A minibinder for a bacterial plasmid stabilization protein

The target is a small bacterial plasmid stabilization protein. Its binding site is mostly helical, with a short strand at one edge.

Target sequence: MGAYEVGFGSAAVEKNFAKELSRLDRCALLRIKEAIASLGDEPRPKGKKMKALRPPIRVFAFLAQYRIRVGDYRILYDVDDEHRRVVLLALRRRSEKTYR

Starting binder, 93 residues: NESARQAARLGRRLVDIALENVPDPFIMKSDDGDILVLIFPADGITVVFFIEGDEATAYINRDVGDKEIDEKYELNAEEAVEWLRELFEELRQ

This is the structural model for those sequences.
């Protein structure tokens, strides 16, 4: 089983993701980086941290079918098995929005 | 395409600058060739570049006591390189 490529669905998605990344401390970012890399190796990890979303969550023109928990955050994403890609869609805080 | 090549070149320049100063900058490439570069210049400071062609948006978050300060800069390639070098020079003070 080959690795999946990890990318974004669009520039708009990527910019919003980048803004959220800039708000993380180093510890949280390193955990997010590791989680993203692990999704490339196994896009549907087993265990309690992964959930298939029913219904999917709309992010711009895309539908996030999965999410994984990483500390206080969730990564919303989709998987394109035909092209072997993980499509990152959003990074969100698990409990509540933070104003800045 | 030319936009993707430009973004890759700028991303490599920013990563090279970061590696002179801190370990483990993180780089990601999208299918469209846009580049994200993530850098931790110092404790409590996070920088993320979103690079599209020869343009970069730099997001910087700073912890100051109990508060966070977010800033955003729209930069061309040379401005992004200079901005990052100046940031590291400032932090060495």
């Amino acid at each position: 089983m080959g690795a999946y490529e990890v990318g974004f669905g669009s520039a708009a998605v990527e910019k919003n993701f980048a803004k959220e990344l800039s708000r993380l401390d180093r510890c949280a970012l390193l955990r997010i980086k590791e989680a993203i890399a692990s999704l490339g190796d196994e896009p549907r990890p087993k265990g309690k941290k992964m959930k298939a979303l029913r219904p999917p969550i709309r992010v711009f023109a895309f539908l996030a079918q999965y999410r994984i928990r990483v500390g206080d955050y969730r990564i919303l994403y989709d998987v394109d098995d035909e092209h072997r890609r993980v499509v990152l869609l959003a990074l969100r805080r698990r409990s509540e929005k933070t104003y800045r | 395409n030319e936009s993707a090549r430009q973004a890759a070149r700028l991303g490599r320049r920013l990563v090279d600058i970061a590696l002179e100063n801190v370990p483990d900058p993180f780089i990601m490439k999208s299918d469209d060739g846009d580049i994200l570069v993530l850098i931790f210049p110092a404790d409590g400071i996070t920088v993320v570049f979103f690079i599209e062609g020869d343009e970069a948006t730099a997001y910087i978050n700073r912890d100051v006591g109990d508060k966070e300060i977010d800033e955003k800069y729209e930069l061309n390639a040379e401005e992004a390189v200079e901005w990052l070098r100046e940031l590291f020079e400032e932090l060495r003070q």

The target's Ala18, Leu21 and Leu29 form a nonpolar patch, bordered by the charged Glu14, Lys15, Lys19, Arg23, Arg26 and Lys33, while Glu5 to Phe8 make up the strand. The binder meets this surface with its own strands and loops. All structures and outcomes here come from computation, and none has been checked by experiment. Each mutant is made from the best design so far and compared with it.

The binder swap D34R gives a large predicted loss. Asp34, on the second strand, lies near the like charge of the target's Glu14, so arginine looks a natural partner. Yet the mutant cannot be placed reliably on the target, leaving no contacts to explain the result. Asp34 stays.

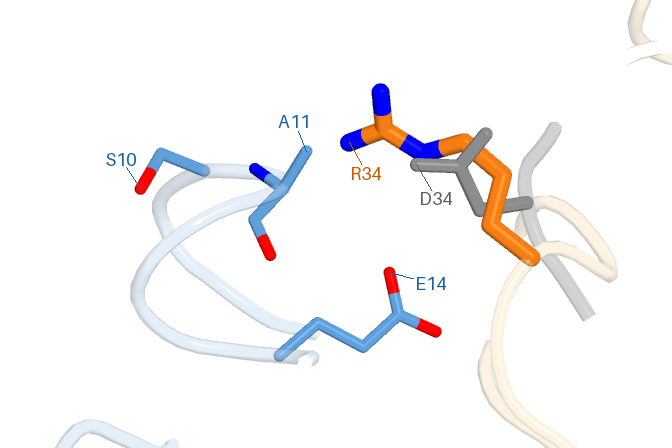
D34R is laid onto the earlier design's pose, with the old side chain gray, the new one orange and the target's Ser10, Ala11 and Glu14 blue. The close-ups each come from a single predicted structure, whose polar contacts are dashed; some don't hold up in repeat predictions, and the text doesn't count them.

With Y59F and D63R, both on the fourth strand, the mutant far outperforms the start in silico. Tyr59 rests against the target's Ala18 and Lys19, and Phe59 also reaches Lys15. Arg63 touches the target's Asp25, where Asp63 had no consistent partner. The binder's Thr57 and Glu74 now engage Lys15 too, the latter through a salt bridge, although Met28 leaves the target's Phe8 and Phe40 leaves Asp25. A closer fit around Lys15 may contribute, but neither swap can be credited alone. Both are carried forward.

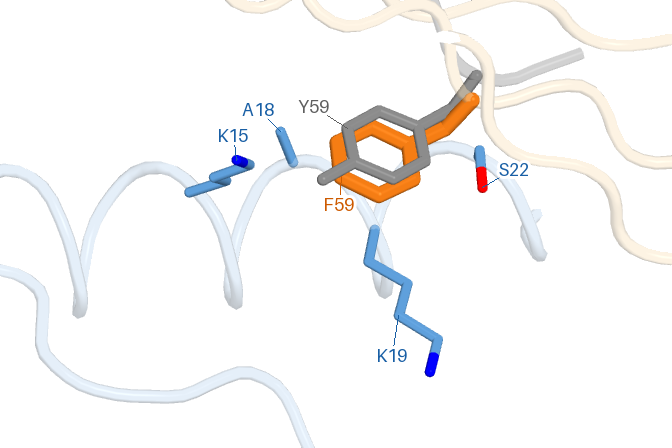
Y59F is shown with the target's Lys15, Ala18, Lys19 and Ser22.

D31P brings a predicted gain and is kept. In its loop, Asp31 forms a salt bridge with the target's Arg85 but also sits near the acidic Glu5. Proline gives up the bridge and lies against Glu5 and Gly7 on the target's strand, while the binder's Asp24 meets the target's Arg26. Relief from repulsion, or a stiffer loop, may outweigh the lost ion pair.

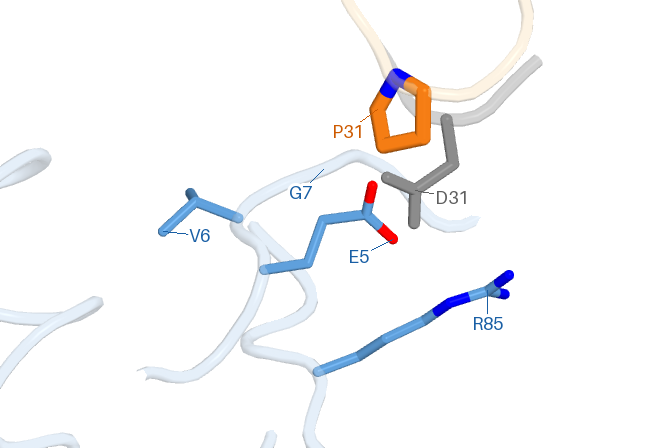
D31P is shown with the target's Glu5, Val6, Gly7 and Arg85.

The mutant combining P31V and F59W underperforms in silico and is set aside. Val31 still touches the target's Glu5 but not Gly7, and Trp59 meets the same residues as phenylalanine. The cost could lie in the altered loop, the bulkier ring or both.

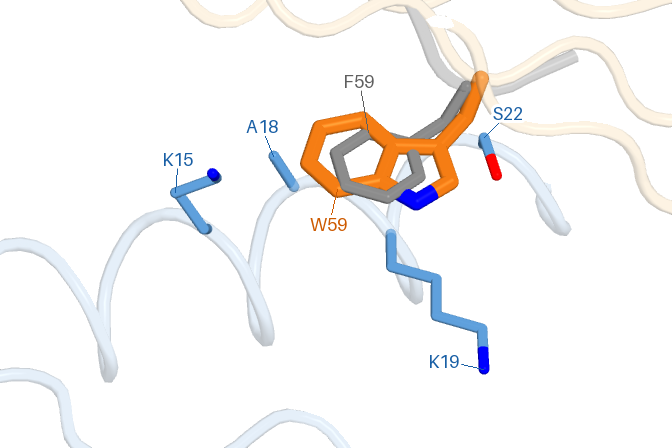
F59W is shown with the target's Lys15, Ala18, Lys19 and Ser22.

Made in the design carrying Pro31, Phe59 and Arg63, D34R produces a large predicted loss. Asp34 here lies against the target's Glu14 despite their shared charge. The arginine mutant has no dependable modelled arrangement, so the cause is unclear, and aspartate remains.

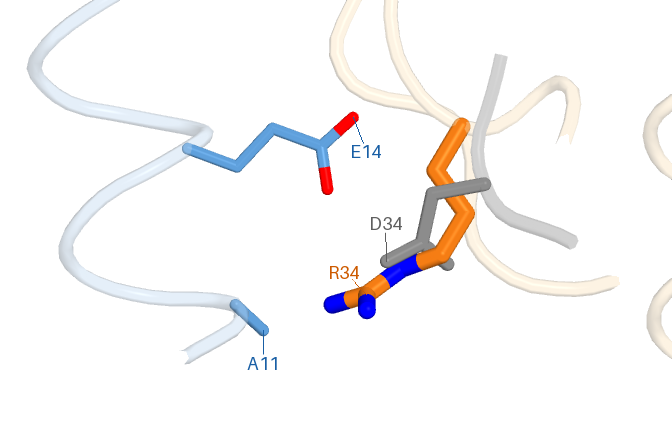
D34R is laid onto the earlier design's pose beside the target's Ala11 and Glu14.

P31I together with N61L underperforms by a wide margin in silico. The swaps replace the proline lying against the target's Glu5 and Gly7 and the fourth-strand asparagine beside its Arg23. The modelled complex is too uncertain to show what either new side chain does, and neither is kept.

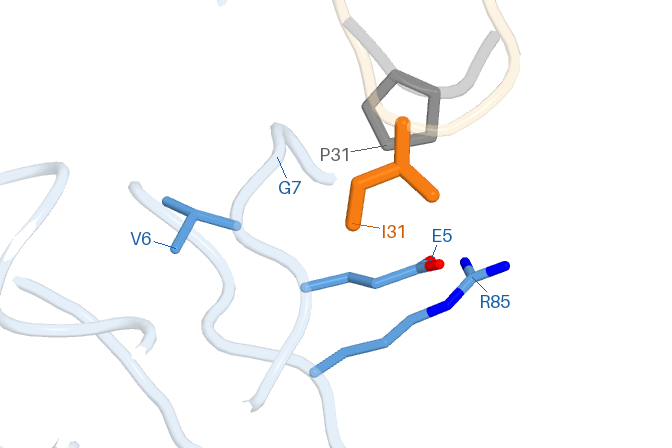
P31I is shown with the target's Glu5, Val6, Gly7 and Arg85.

For F59L, the result is a large predicted loss. Phe59 spans the target's Lys15, Ala18 and Lys19, whereas leucine reaches only Ala18. The binder's Thr57 and Glu74 also lose their hydrogen bond and salt bridge to Lys15, although Met28 regains the target's Phe8. The broad ring probably supports the lysines' hydrocarbon stems and holds Lys15 near its polar partners. Phe59 stays.

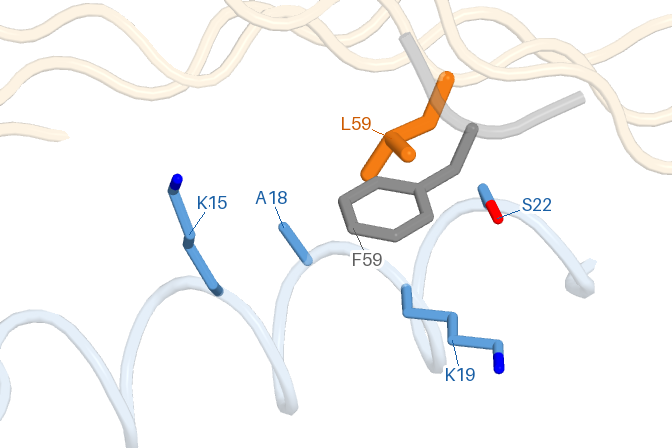
F59L is shown with the target's Lys15, Ala18, Lys19 and Ser22.

F50Y leaves the prediction essentially unchanged. From the third strand, either ring lies against the target's Glu14 and Lys15, suggesting that this polar border accommodates a hydroxyl without rewarding it. Phe50 is retained.

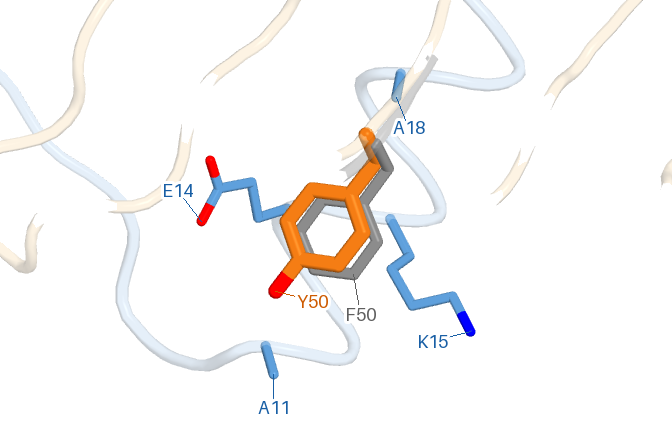
F50Y is shown with the target's Ala11, Glu14, Lys15 and Ala18.

The E68Q mutant runs about level with the best design so far in silico. Glu68, on the fifth strand, forms a salt bridge with the target's Arg23, which glutamine only grazes. The bridge may be dispensable because the binder's Asp70 also pairs with that arginine. The swap is not adopted.

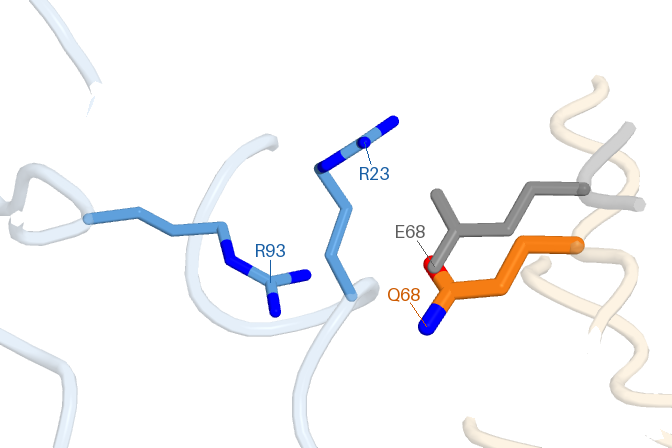
E68Q is shown with the target's Arg23 and Arg93.

F40Y incurs a predicted loss and is dropped. At this loop position both rings touch the target's Asp25, Arg26 and Leu29, so the contacts do not explain the difference. One possibility is that the hydroxyl sheds water without finding a hydrogen bond in return.

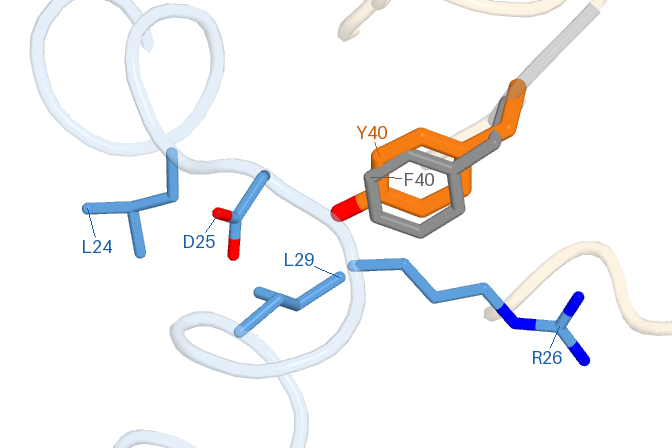
F40Y is shown with the target's Leu24, Asp25, Arg26 and Leu29.

With N61D, the binder underperforms in silico. An acid might seem suited to the target's Arg23, but Asp61 merely rests against it as asparagine does, forming no salt bridge. The binder's Asp24 also loses touch with the target's Arg26. With the binder's Glu68 and Asp70 already near Arg23, further negative charge may be unwelcome. Asn61 stays.

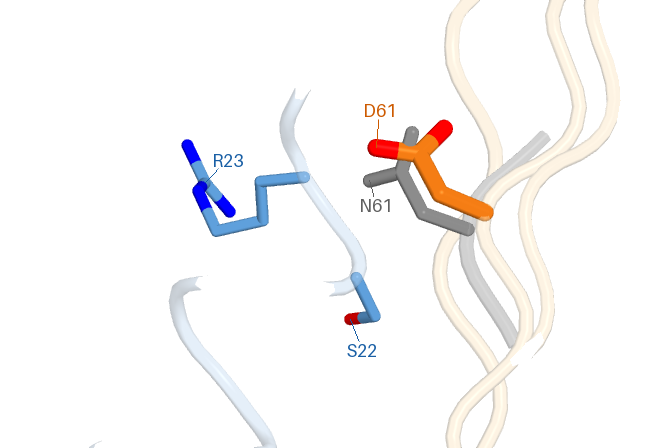
N61D is shown with the target's Ser22 and Arg23.

L38I yields a predicted gain and joins the best design so far. Leu38, on the second strand, touches the target's Leu21 and Leu29. Isoleucine keeps only Leu29, while the binder's Asn61 now reaches the target's Ser22. These contacts offer no clear explanation, though beta-branched residues generally suit strands and this one may help the sheet settle.

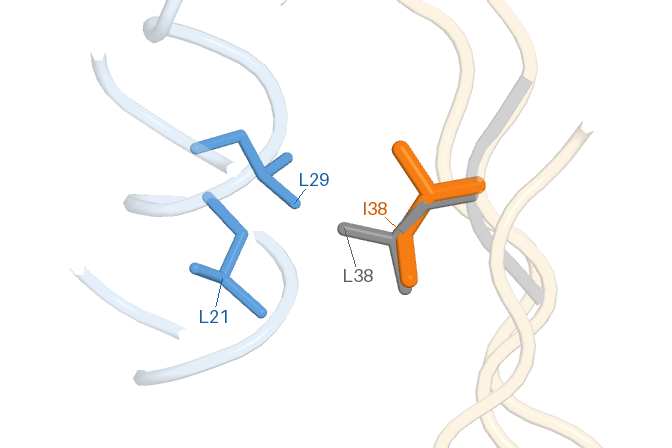
L38I is shown with the target's Leu21 and Leu29.

D24N makes no appreciable difference in silico. The loop residue Asp24 only brushes the target's Arg26 in this comparison, and Asn24 makes a hydrogen bond to it involving the backbone. That bond brings no evident advantage, so Asp24 remains.

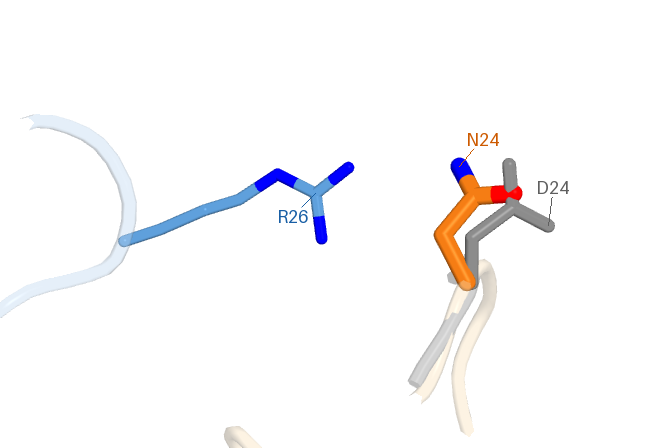
D24N is shown with the target's Arg26.

Made in the design that now includes Ile38, D34R outperforms the best design so far in silico and is kept. Arg34 replaces the like-charge pairing at the target's Glu14 with a salt bridge and also lies against Ala11. The binder's Phe50 reaches Ala11 as well, while Asn61 leaves the target's Ser22. Complementary charge plausibly helps, but cannot be the whole explanation, since the same swap twice gave large predicted losses. Only L38I separates this mutant from the previous attempt, which suggests that the benefit depends on how the second strand sits, or that the prediction is sensitive to small changes.

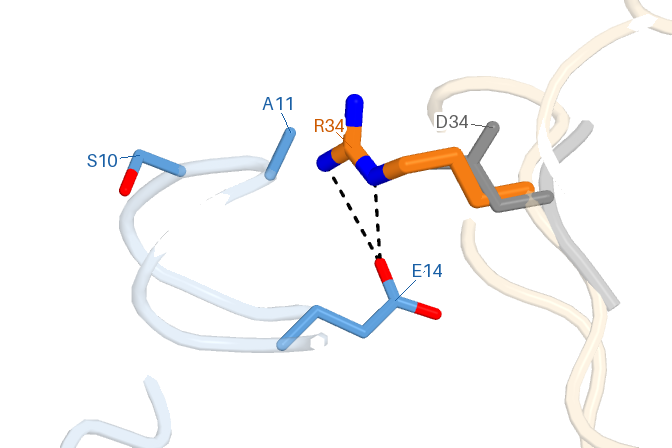
D34R is shown with the target's Ser10, Ala11 and Glu14.

F26W is about neutral in silico and is not kept. Phe26, on the first strand, covers the target's Leu29, Leu30 and Lys33, while tryptophan misses Leu30. Elsewhere, the binder's Leu36 picks up the target's Phe8 and Glu14 and its Asn61 picks up Ser22, but its Asp24 parts from Arg26. These shifts may offset one another.

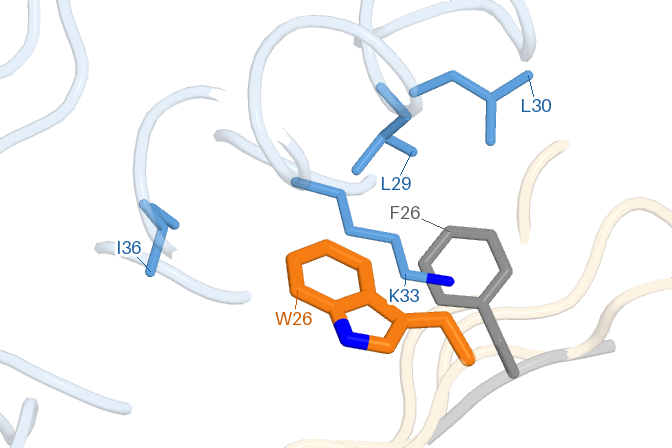
F26W is shown with the target's Leu29, Leu30, Lys33 and Ile36.

Pairing F26I with R34N gives neither a clear predicted gain nor a loss. Ile26 holds the target's Leu30 and Lys33 but not Leu29. Asn34 hydrogen-bonds to the target's Glu14 in place of the salt bridge and leaves Ala11, while the binder's Asn61 regains Ser22. Both positions may be tolerant, or the effects may cancel. Neither swap is carried forward.

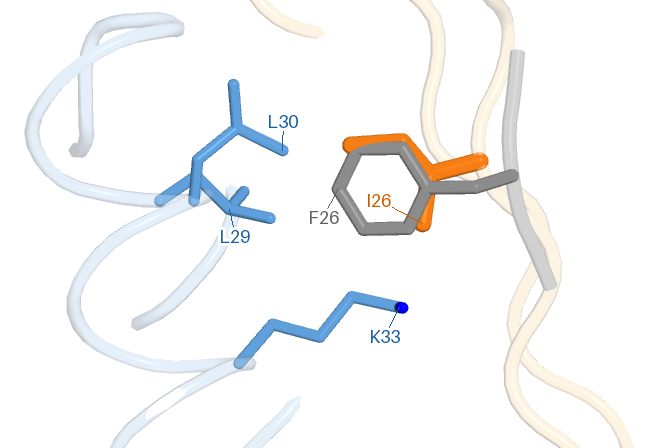
F26I is shown with the target's Leu29, Leu30 and Lys33.

The best design overall carries D31P, D34R, L38I, Y59F and D63R. It far outperforms the start in silico, and its interface is predicted with confidence.

Final sequence: NESARQAARLGRRLVDIALENVPDPFIMKSPDGRILVIIFPADGITVVFFIEGDEATAFINRRVGDKEIDEKYELNAEEAVEWLRELFEELRQ

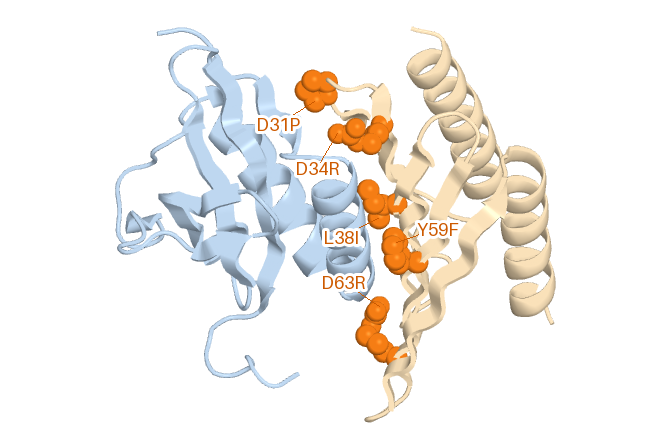
The whole final complex is shown with the target pale blue, the binder pale orange and the side chains that differ from the start as orange spheres.

Against this target, the predictions favor a nonpolar binder face over the helical patch: Val48 on the target's Ala18 and Leu21, and Phe26, Ile38 and Phe40 around its Leu29. Isoleucine is preferred to leucine at binder position 38. Position 59 is best served by phenylalanine, lying across the target's Lys15, Ala18 and Lys19, and position 31 by proline, against the target's strand. Position 50 accepts phenylalanine or tyrosine, and position 26 appears to allow other large nonpolar side chains.

Around that face, the favored design offers polar partners to the target's charges: Thr57 and Glu74 for Lys15, neutral Asn61 and acidic Asp70 for Arg23, and Arg34 for Glu14, where asparagine may also serve. Arg63 has no steady contact in the final complex, and its own contribution is unknown. The predictions discourage leucine at 59, tyrosine at 40 and aspartate at 61, as well as both double mutants that replace Pro31. They favor arginine at 34 only with Ile38 present, so even an obvious charge pair needs to be judged in the design that will carry it.